Target, a bacterial DUF4258 domain-containing protein: MDCQNLVFSSHAIQQMFLRRISKNEVQAVVAYGEVIDQRPDDTPFPSYLLLYIVGGQPLHVVFSYDESTDTGYVVTAYIPDPRIWQDDFRTRR

Starting nanobody, numbered sequentially rather than by an antibody scheme: QVQLVESGGALVQPGGSLRLSCAASGFTVSDYTMRWYRQAPGKEREWVAGIFNIGGPTKYEDSVKGRFTISRDDARNTVYLQMNSLKPEDTAVYYCAKAYWDDDGRYNEYWGQGTQVTVSS

Modelled complex:
């Protein structure tokens, strides 16, 4: 998904720091990631859960998109817990 | 314990105004997307307005645009719905809701008990 502006929430920045996830990795997930869950009726903006493998590591990014300003909001980012997610990291156990 | 308590619902005449309040406890409203929904008798609950946590963008259902305004007061940890130019079709129970994705990838929504708004002559 390609957007003109990418904005990181304070929560996302804190979690990326704690989890050692870089902005470049999150940008890669937003650009090339698979939508594995979505709330198209989420308000005020539709929201998406994205999956991408970066350097052999699965990453999940929660992304909200305002199409009127072409702005993406990174709500959070994390490494999917294999106790919660199946081996493909797209389906819950 | 997370709680959402709506208040301010009343009987008003068409063309009147009301302000609904949603007092939150157990969390900070500015950290989450907050919403108002409404449910008229015999109808499904419908989304009315939302305020996004990041930067505070707002969005409204088409039938209330220009008449309703969602806002929040971070000092009081309260979300408001200012309703102007009320019409009989606005009659419903109004619900405040907290919505978010958690860090396990789950989408969560918590609702209050609702407050009754009746617009009638």
């Amino acid at each position: 998904m390609d957007c003109q502006n990418l904005v990181f929430s304070s929560h996302a920045i804190q979690q990326m720091f704690l989890r050692r996830i870089s902005k470049n990795e999150v940008q890669a997930v937003v650009a090339y990631g698979e939508v594995i869950d979505q709330r198209p009726d989420d308000t005020p903006f539709p929201s998406y859960l994205l999956l991408y493998i970066v350097g052999g590591q699965p990453l999940h990014v929660v992304f909200s998109y305002d199409e009127s300003t072409d702005t993406g909001y990174v709500v959070t980012a994390y490494i999917p817990d294999p106790r919660i997610w199946q081996d493909d990291f797209r389906t819950r156990r | 314990q997370v709680q959402l308590v709506e208040s301010g619902g009343a009987l008003v005449q068409p063309g009147g105004s009301l302000r609904l309040s949603c007092a939150a406890s157990g969390f900070t409203v500015s950290d989450y997307t907050m919403r108002w929904y409404r449910q008229a008798p015999g109808k499904e609950r419908e989304w009315v307005a939302g305020i996004f946590n990041i930067g505070g963008p707002t969005k409204y259902e088409d039938s209330v645009k220009g008449r309703f305004t969602i806002s929040r007061d971070d000092a009081r940890n309260t979300v408001y719905l200012q309703m102007n130019s009320l019409k009989p079709e606005d009659t419903a129970v109004y619900y405040c809701a907290k919505a978010y994705w958690d860090d396990d990838g789950r989408y969560n929504e918590y609702w209050g008990q609702g407050t009754q708004v009746t617009v009638s002559s």

All structures and shifts in binding were computed, and none was checked by experiment.

## Variant 1

Honestly, the I51->W/D104->N mutant looked like an improvement in predicted binding over the start, and it became the running best. In CDR3, N104 kept the aspartate's contact with target I84 and its backbone hydrogen bond to target R92. In CDR2, W51 found no lasting partner, although nearby I54 gained contact with target V75. Neither swap could be credited alone.

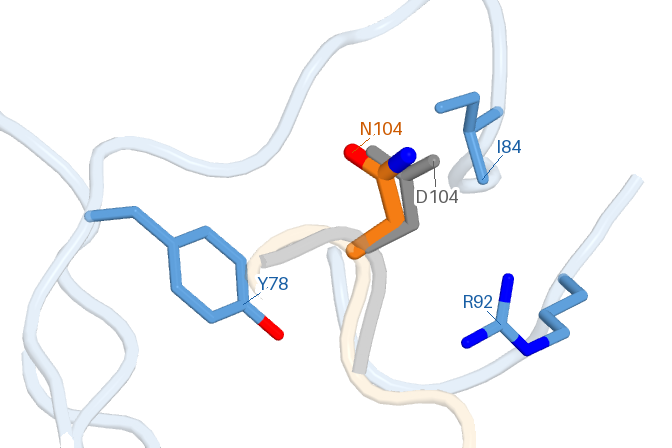
D104->N beside target Y78, I84 and R92, with the old side chain gray, the new one orange and target residues blue. These views use one predicted model apiece and draw its polar contacts as dashes; the discussion ignores those that don't recur across predictions.

## Variant 2

For G55->N/D103->E, we'd expect binding to be far weaker than the running best's. Binder D103 had hydrogen-bonded to target H11 and T76 and formed a salt bridge with R19; the longer glutamate kept only the salt bridge. Position 55 made no stable contact either way, but its neighbor I54 lost target Y73 and V75.

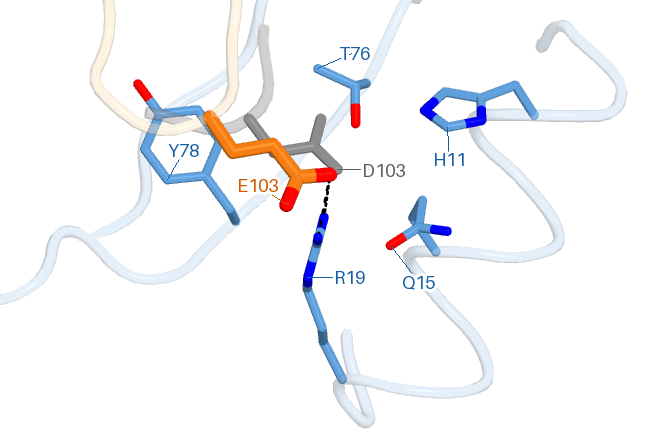
D103->E beside target H11, R19 and T76.

## Variant 3

Next came F52->L/W101->Y. Predicted outcome: a large loss of affinity. Binder F52 had rested against target P44, F45, S64 and Y73, while W101 covered the target's strand residues D37, Q38, R39, S47, L49 and V62 and hydrogen-bonded to S47. The smaller replacements may have filled these surfaces poorly, but the complex could not be modelled reliably.

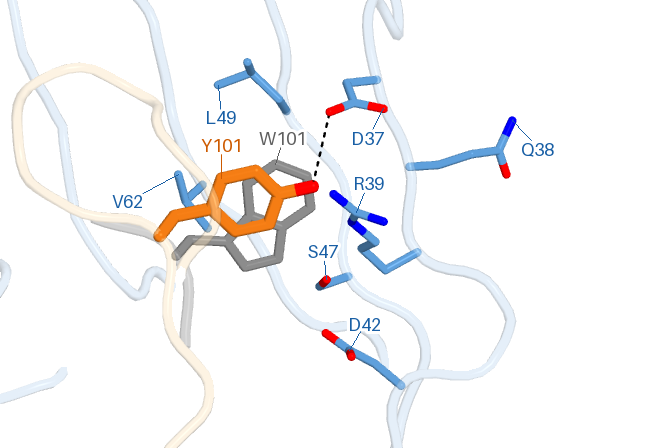
W101->Y beside target R39, S47, L49 and V62.

## Variant 4

Honestly, D103->E alone looked like a step backward in the predictions. The glutamate kept the hydrogen bonds to target H11 and T76 and the salt bridge to R19, but lost the aspartate's close packing against R19 and T76. Its extra methylene may have fitted less snugly in this background.

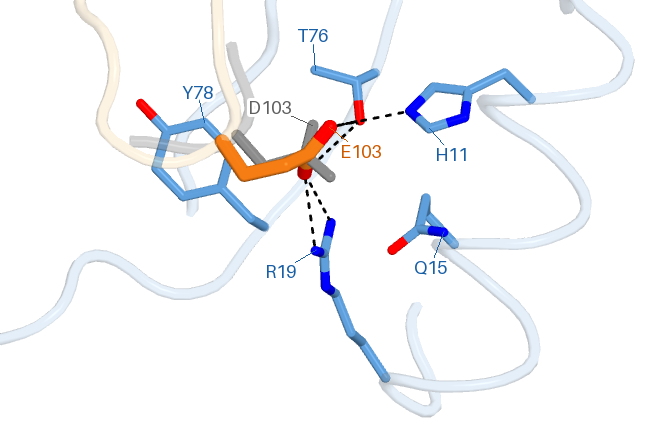
D103->E with target H11, Q15, R19, T76 and Y78.

## Variant 5

For R35->N, binding was expected to be stronger than the running best's, and the swap was carried forward. This CDR1 position gave up a salt bridge to target D42 but kept its hydrogen bonds to the side chain and backbone of T43. Framework W47 lost its own bond to T43. The contacts did not explain the gain, though they suggested the salt bridge was dispensable.

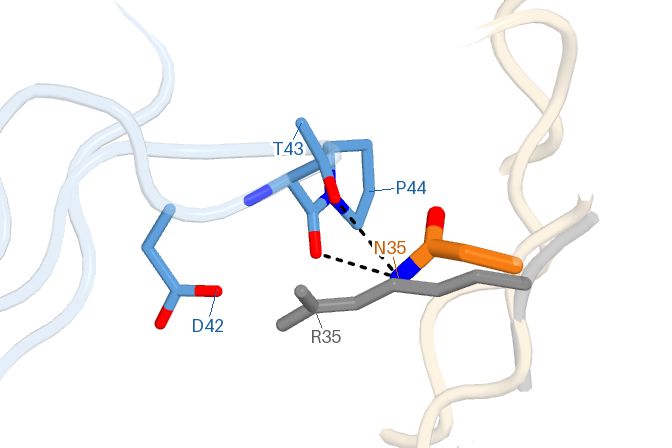
R35->N beside target D42, T43 and P44.

## Variant 6

The swaps were F52->H/N104->G. Predicted outcome: a large loss of affinity. H52 added a hydrogen bond to target S64 but lost Y73, and binder P57 came away from target F45. G104 only grazed target I84 and lost the backbone bond to R92. Reduced nonpolar contact in either loop could have been responsible.

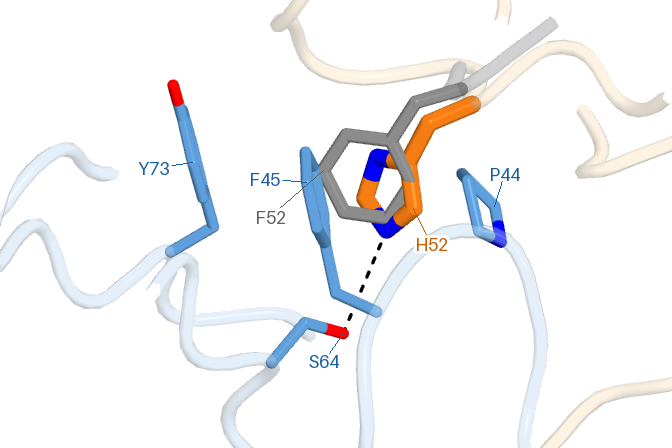
F52->H beside target P44, F45, S64 and Y73.

## Variant 7

Honestly, the Y100->D mutant looked like a step backward for modelled binding. Neither residue at this CDR3 position touched the target consistently, so the contacts offered no explanation. The tyrosine may have supported the loop next to W101, or the added negative charge may have been unfavorable.

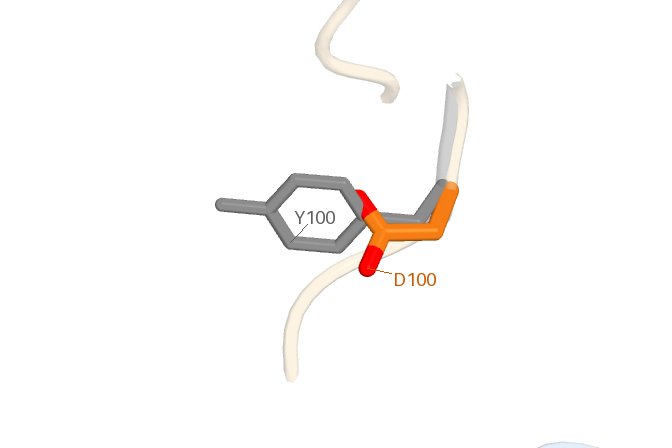
Y100->D, with no target residue near enough to draw.

## Variant 8

For I54->V/D103->G, we'd expect much weaker binding than the running best's. V54 retained the isoleucine's contacts with target S9, Y73 and V75. G103 lost every bond to target H11, R19 and T76, and merely brushed Y78. That missing polar network seemed the likelier cause, although the swaps were not tested separately.

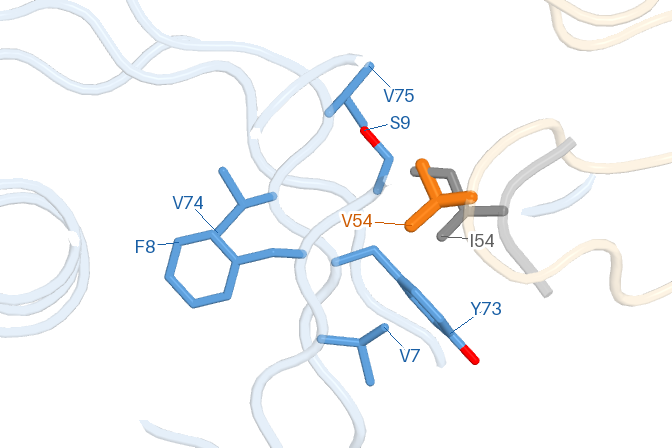
I54->V beside target S9, Y73 and V75.

## Variant 9

Next came T33->Y/N104->L. Predicted outcome: a steep loss of affinity. In CDR1, T33 had only skimmed target T43 and P44. The tyrosine reached target V75 while binder I54 lost it, so the bulky ring may have displaced I54. L104 kept the contacts with target I84 and R92, but a cost from leucine could not be excluded.

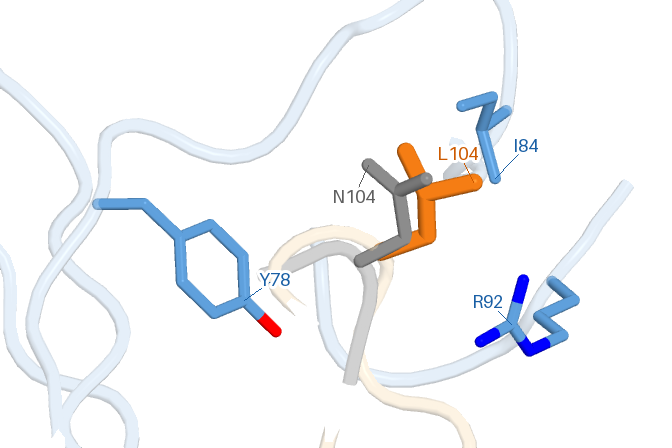
N104->L beside target Y78, I84 and R92.

## Variant 10

Honestly, F52->Y/D102->G looked like a big step backward in predicted affinity. Y52 kept the phenylalanine's partners and added a hydrogen bond to target S64, while position 102 stayed at the margin of the interface. Elsewhere, binder W101 lost target Q38 and binder R106 left target R92, although binder T33 gained target P44. Glycine may have loosened CDR3, or the new hydroxyl may have been costly to bury.

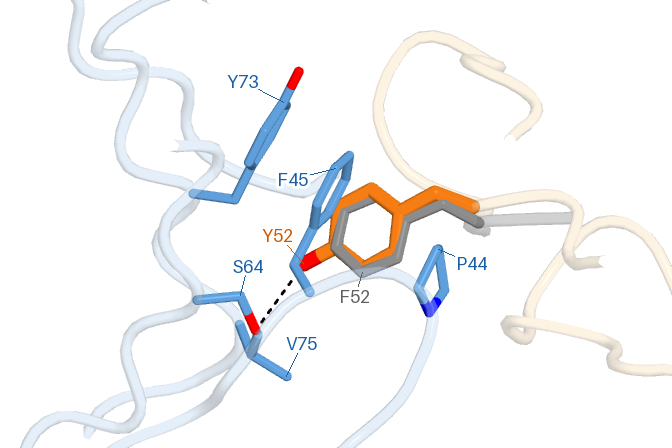
F52->Y beside target P44, F45, S64 and Y73.

## Variant 11

For W101->F/Y107->K, computed binding was far weaker than the running best's. F101 reached only target V62 and V75, and had no ring NH to bond with S47. K107 lost the tyrosine's contact with target R39 and hydrogen bond to D42, bonding to the T43 backbone instead. Binder D103 and G105 also lost hydrogen bonds, suggesting a CDR3 shift that a few new contacts did not offset.

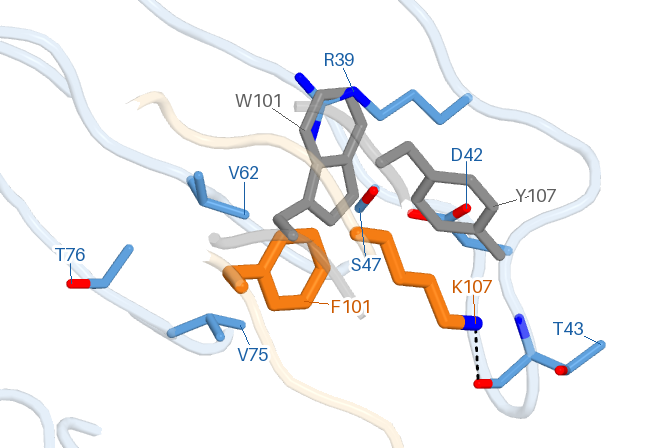
W101->F/Y107->K beside target R39, D42, S47 and V62.

## Variant 12

The swap was D103->L. Predicted outcome: a large loss of affinity. Leucine made only glancing contact with target Q15, R19, T76 and Y78. It could replace neither the salt bridge to R19 nor the hydrogen bonds to H11 and T76. This single swap suggested that the site needed a carboxylate's chemistry more than bulk.

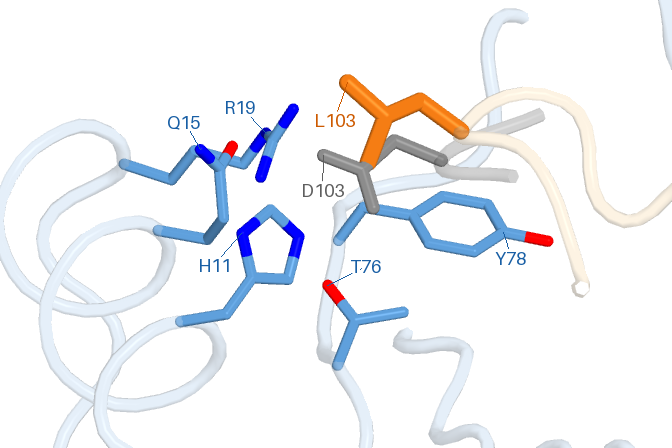
D103->L beside target H11, R19 and T76.

## Variant 13

Honestly, K59->T/W101->V looked like a major setback in the predictions. In the running best, K59 of CDR2 lay against target P44 and F45, with a salt bridge to D66 and a hydrogen bond to S68. Threonine probably lacked that reach, and valine the breadth of W101. No dependable bound structure emerged to tell these effects apart.

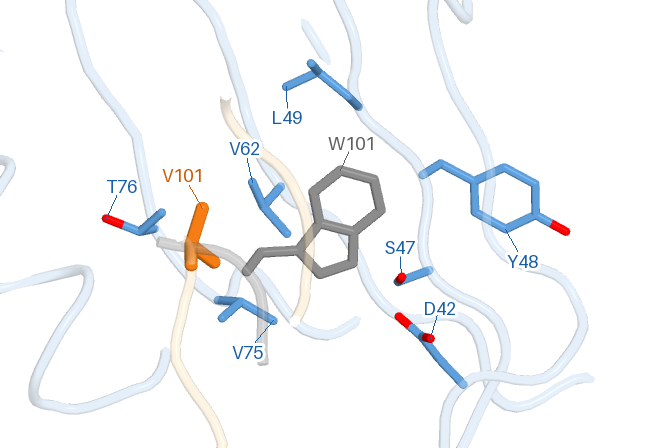
W101->V beside target S47, L49 and V62.

## Variant 14

For F52->I, we'd expect binding to be weaker than the running best's. Isoleucine kept target P44, F45 and Y73 but lost S64. Binder I54 also lost target V75, while binder P57 gained target Y73. A branched aliphatic side chain apparently suited this patch less well than a flat phenyl ring.

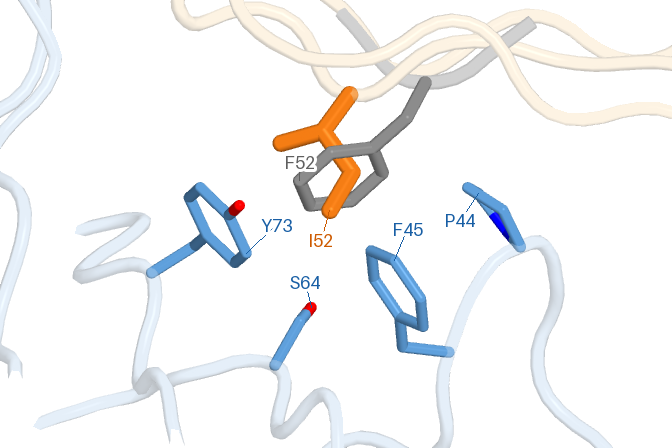
F52->I beside target P44, F45, S64 and Y73.

## Variant 15

Next came G105->V. Predicted outcome: a severe loss of affinity. The backbone of this CDR3 glycine had hydrogen-bonded to target Y78 and R92. With valine, the binder could not be placed with confidence. A branched side chain may have clashed there or prevented a backbone shape that glycine allowed.

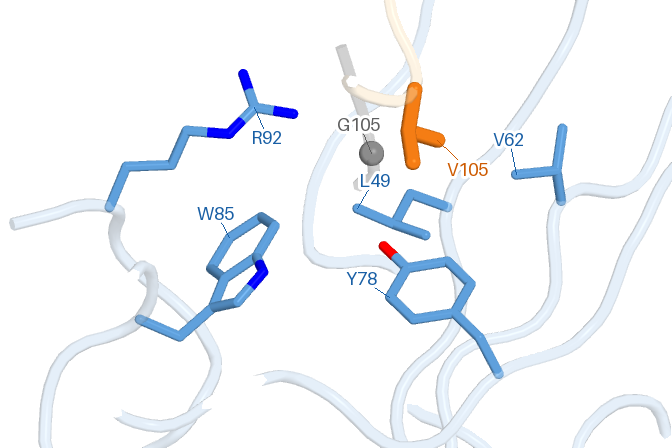
G105->V beside target Y78, W85 and R92.

## Variant 16

Honestly, T33->N/D103->E looked like an improvement in predicted binding, and both swaps entered the running best. N33 gained a hydrogen bond to the target T43 backbone as binder N35 lost one. E103 kept the bonds to target H11, R19 and T76 and sat against T76. Binder F52 and I54 gained contact with target T43 and P44, respectively, while binder Y37 and W47 lost contacts there.

Because D103->E alone had been unfavorable, N33 plausibly helped. However, that earlier test preceded R35->N, so it did not isolate the cause.

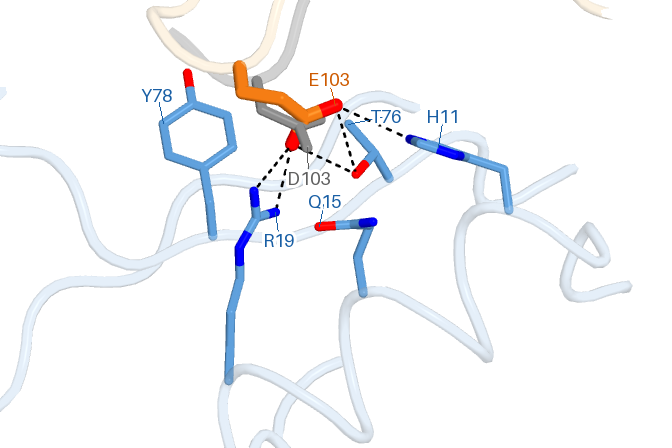
D103->E among target H11, Q15, R19, T76 and Y78.

## Variant 17

For N35->R/N104->D, which restored two starting residues, expected binding was far weaker than the running best's. R35 regained the salt bridge to target D42, but binder positions 33 and 35 both lost their hydrogen bonds to target T43. D104 made the same contacts as the asparagine. Arginine may have crowded the T43 site, consistent with variant 5, though the charge at 104 could also have mattered.

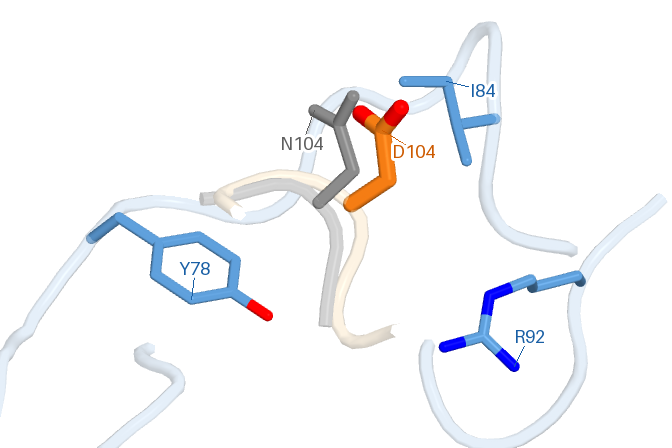
N104->D beside target Y78, I84 and R92.

## Overall best

Variant 16 was the best design, carrying T33->N/R35->N/I51->W/D103->E/D104->N. It was predicted to bind far better than the start, with a confidently modelled interface.

Final sequence: QVQLVESGGALVQPGGSLRLSCAASGFTVSDYNMNWYRQAPGKEREWVAGWFNIGGPTKYEDSVKGRFTISRDDARNTVYLQMNSLKPEDTAVYYCAKAYWDENGRYNEYWGQGTQVTVSS

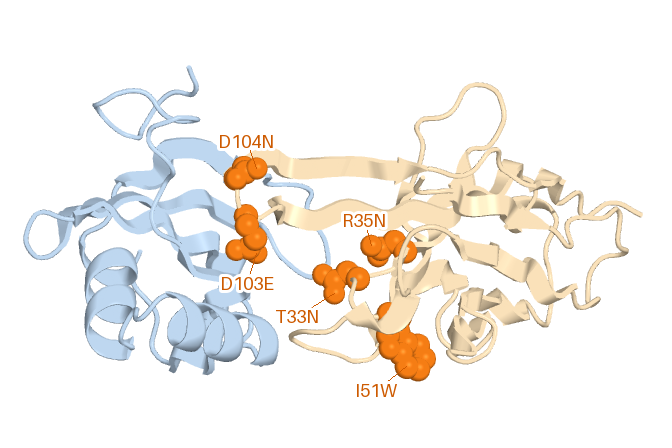
The final complex, with the target pale blue, the binder pale orange and side chains that differ from the start as orange spheres.

## What the target wanted

The predictions favored a CDR3 with tryptophan at 101 spanning the target's strands, an acidic side chain at 103 facing target H11, R19 and T76, and glycine at 105 beside target Y78 and R92. The choice between aspartate and glutamate at 103 appeared to depend on the other swaps. Support for W101, and for Y107 against target R39 and D42, came only from contacts and paired swaps.

Around the target's T43 and P44 loop, the predictions favored phenylalanine at binder position 52 and short, neutral hydrogen-bonding side chains at 35 and probably 33. Binder W51 and N104 were favored as a pair.

They argued against shrinking W101, removing the acid at 103, putting valine at 105, aspartate at 100 or arginine at 35, and replacing F52, even with a residue that added a hydrogen bond.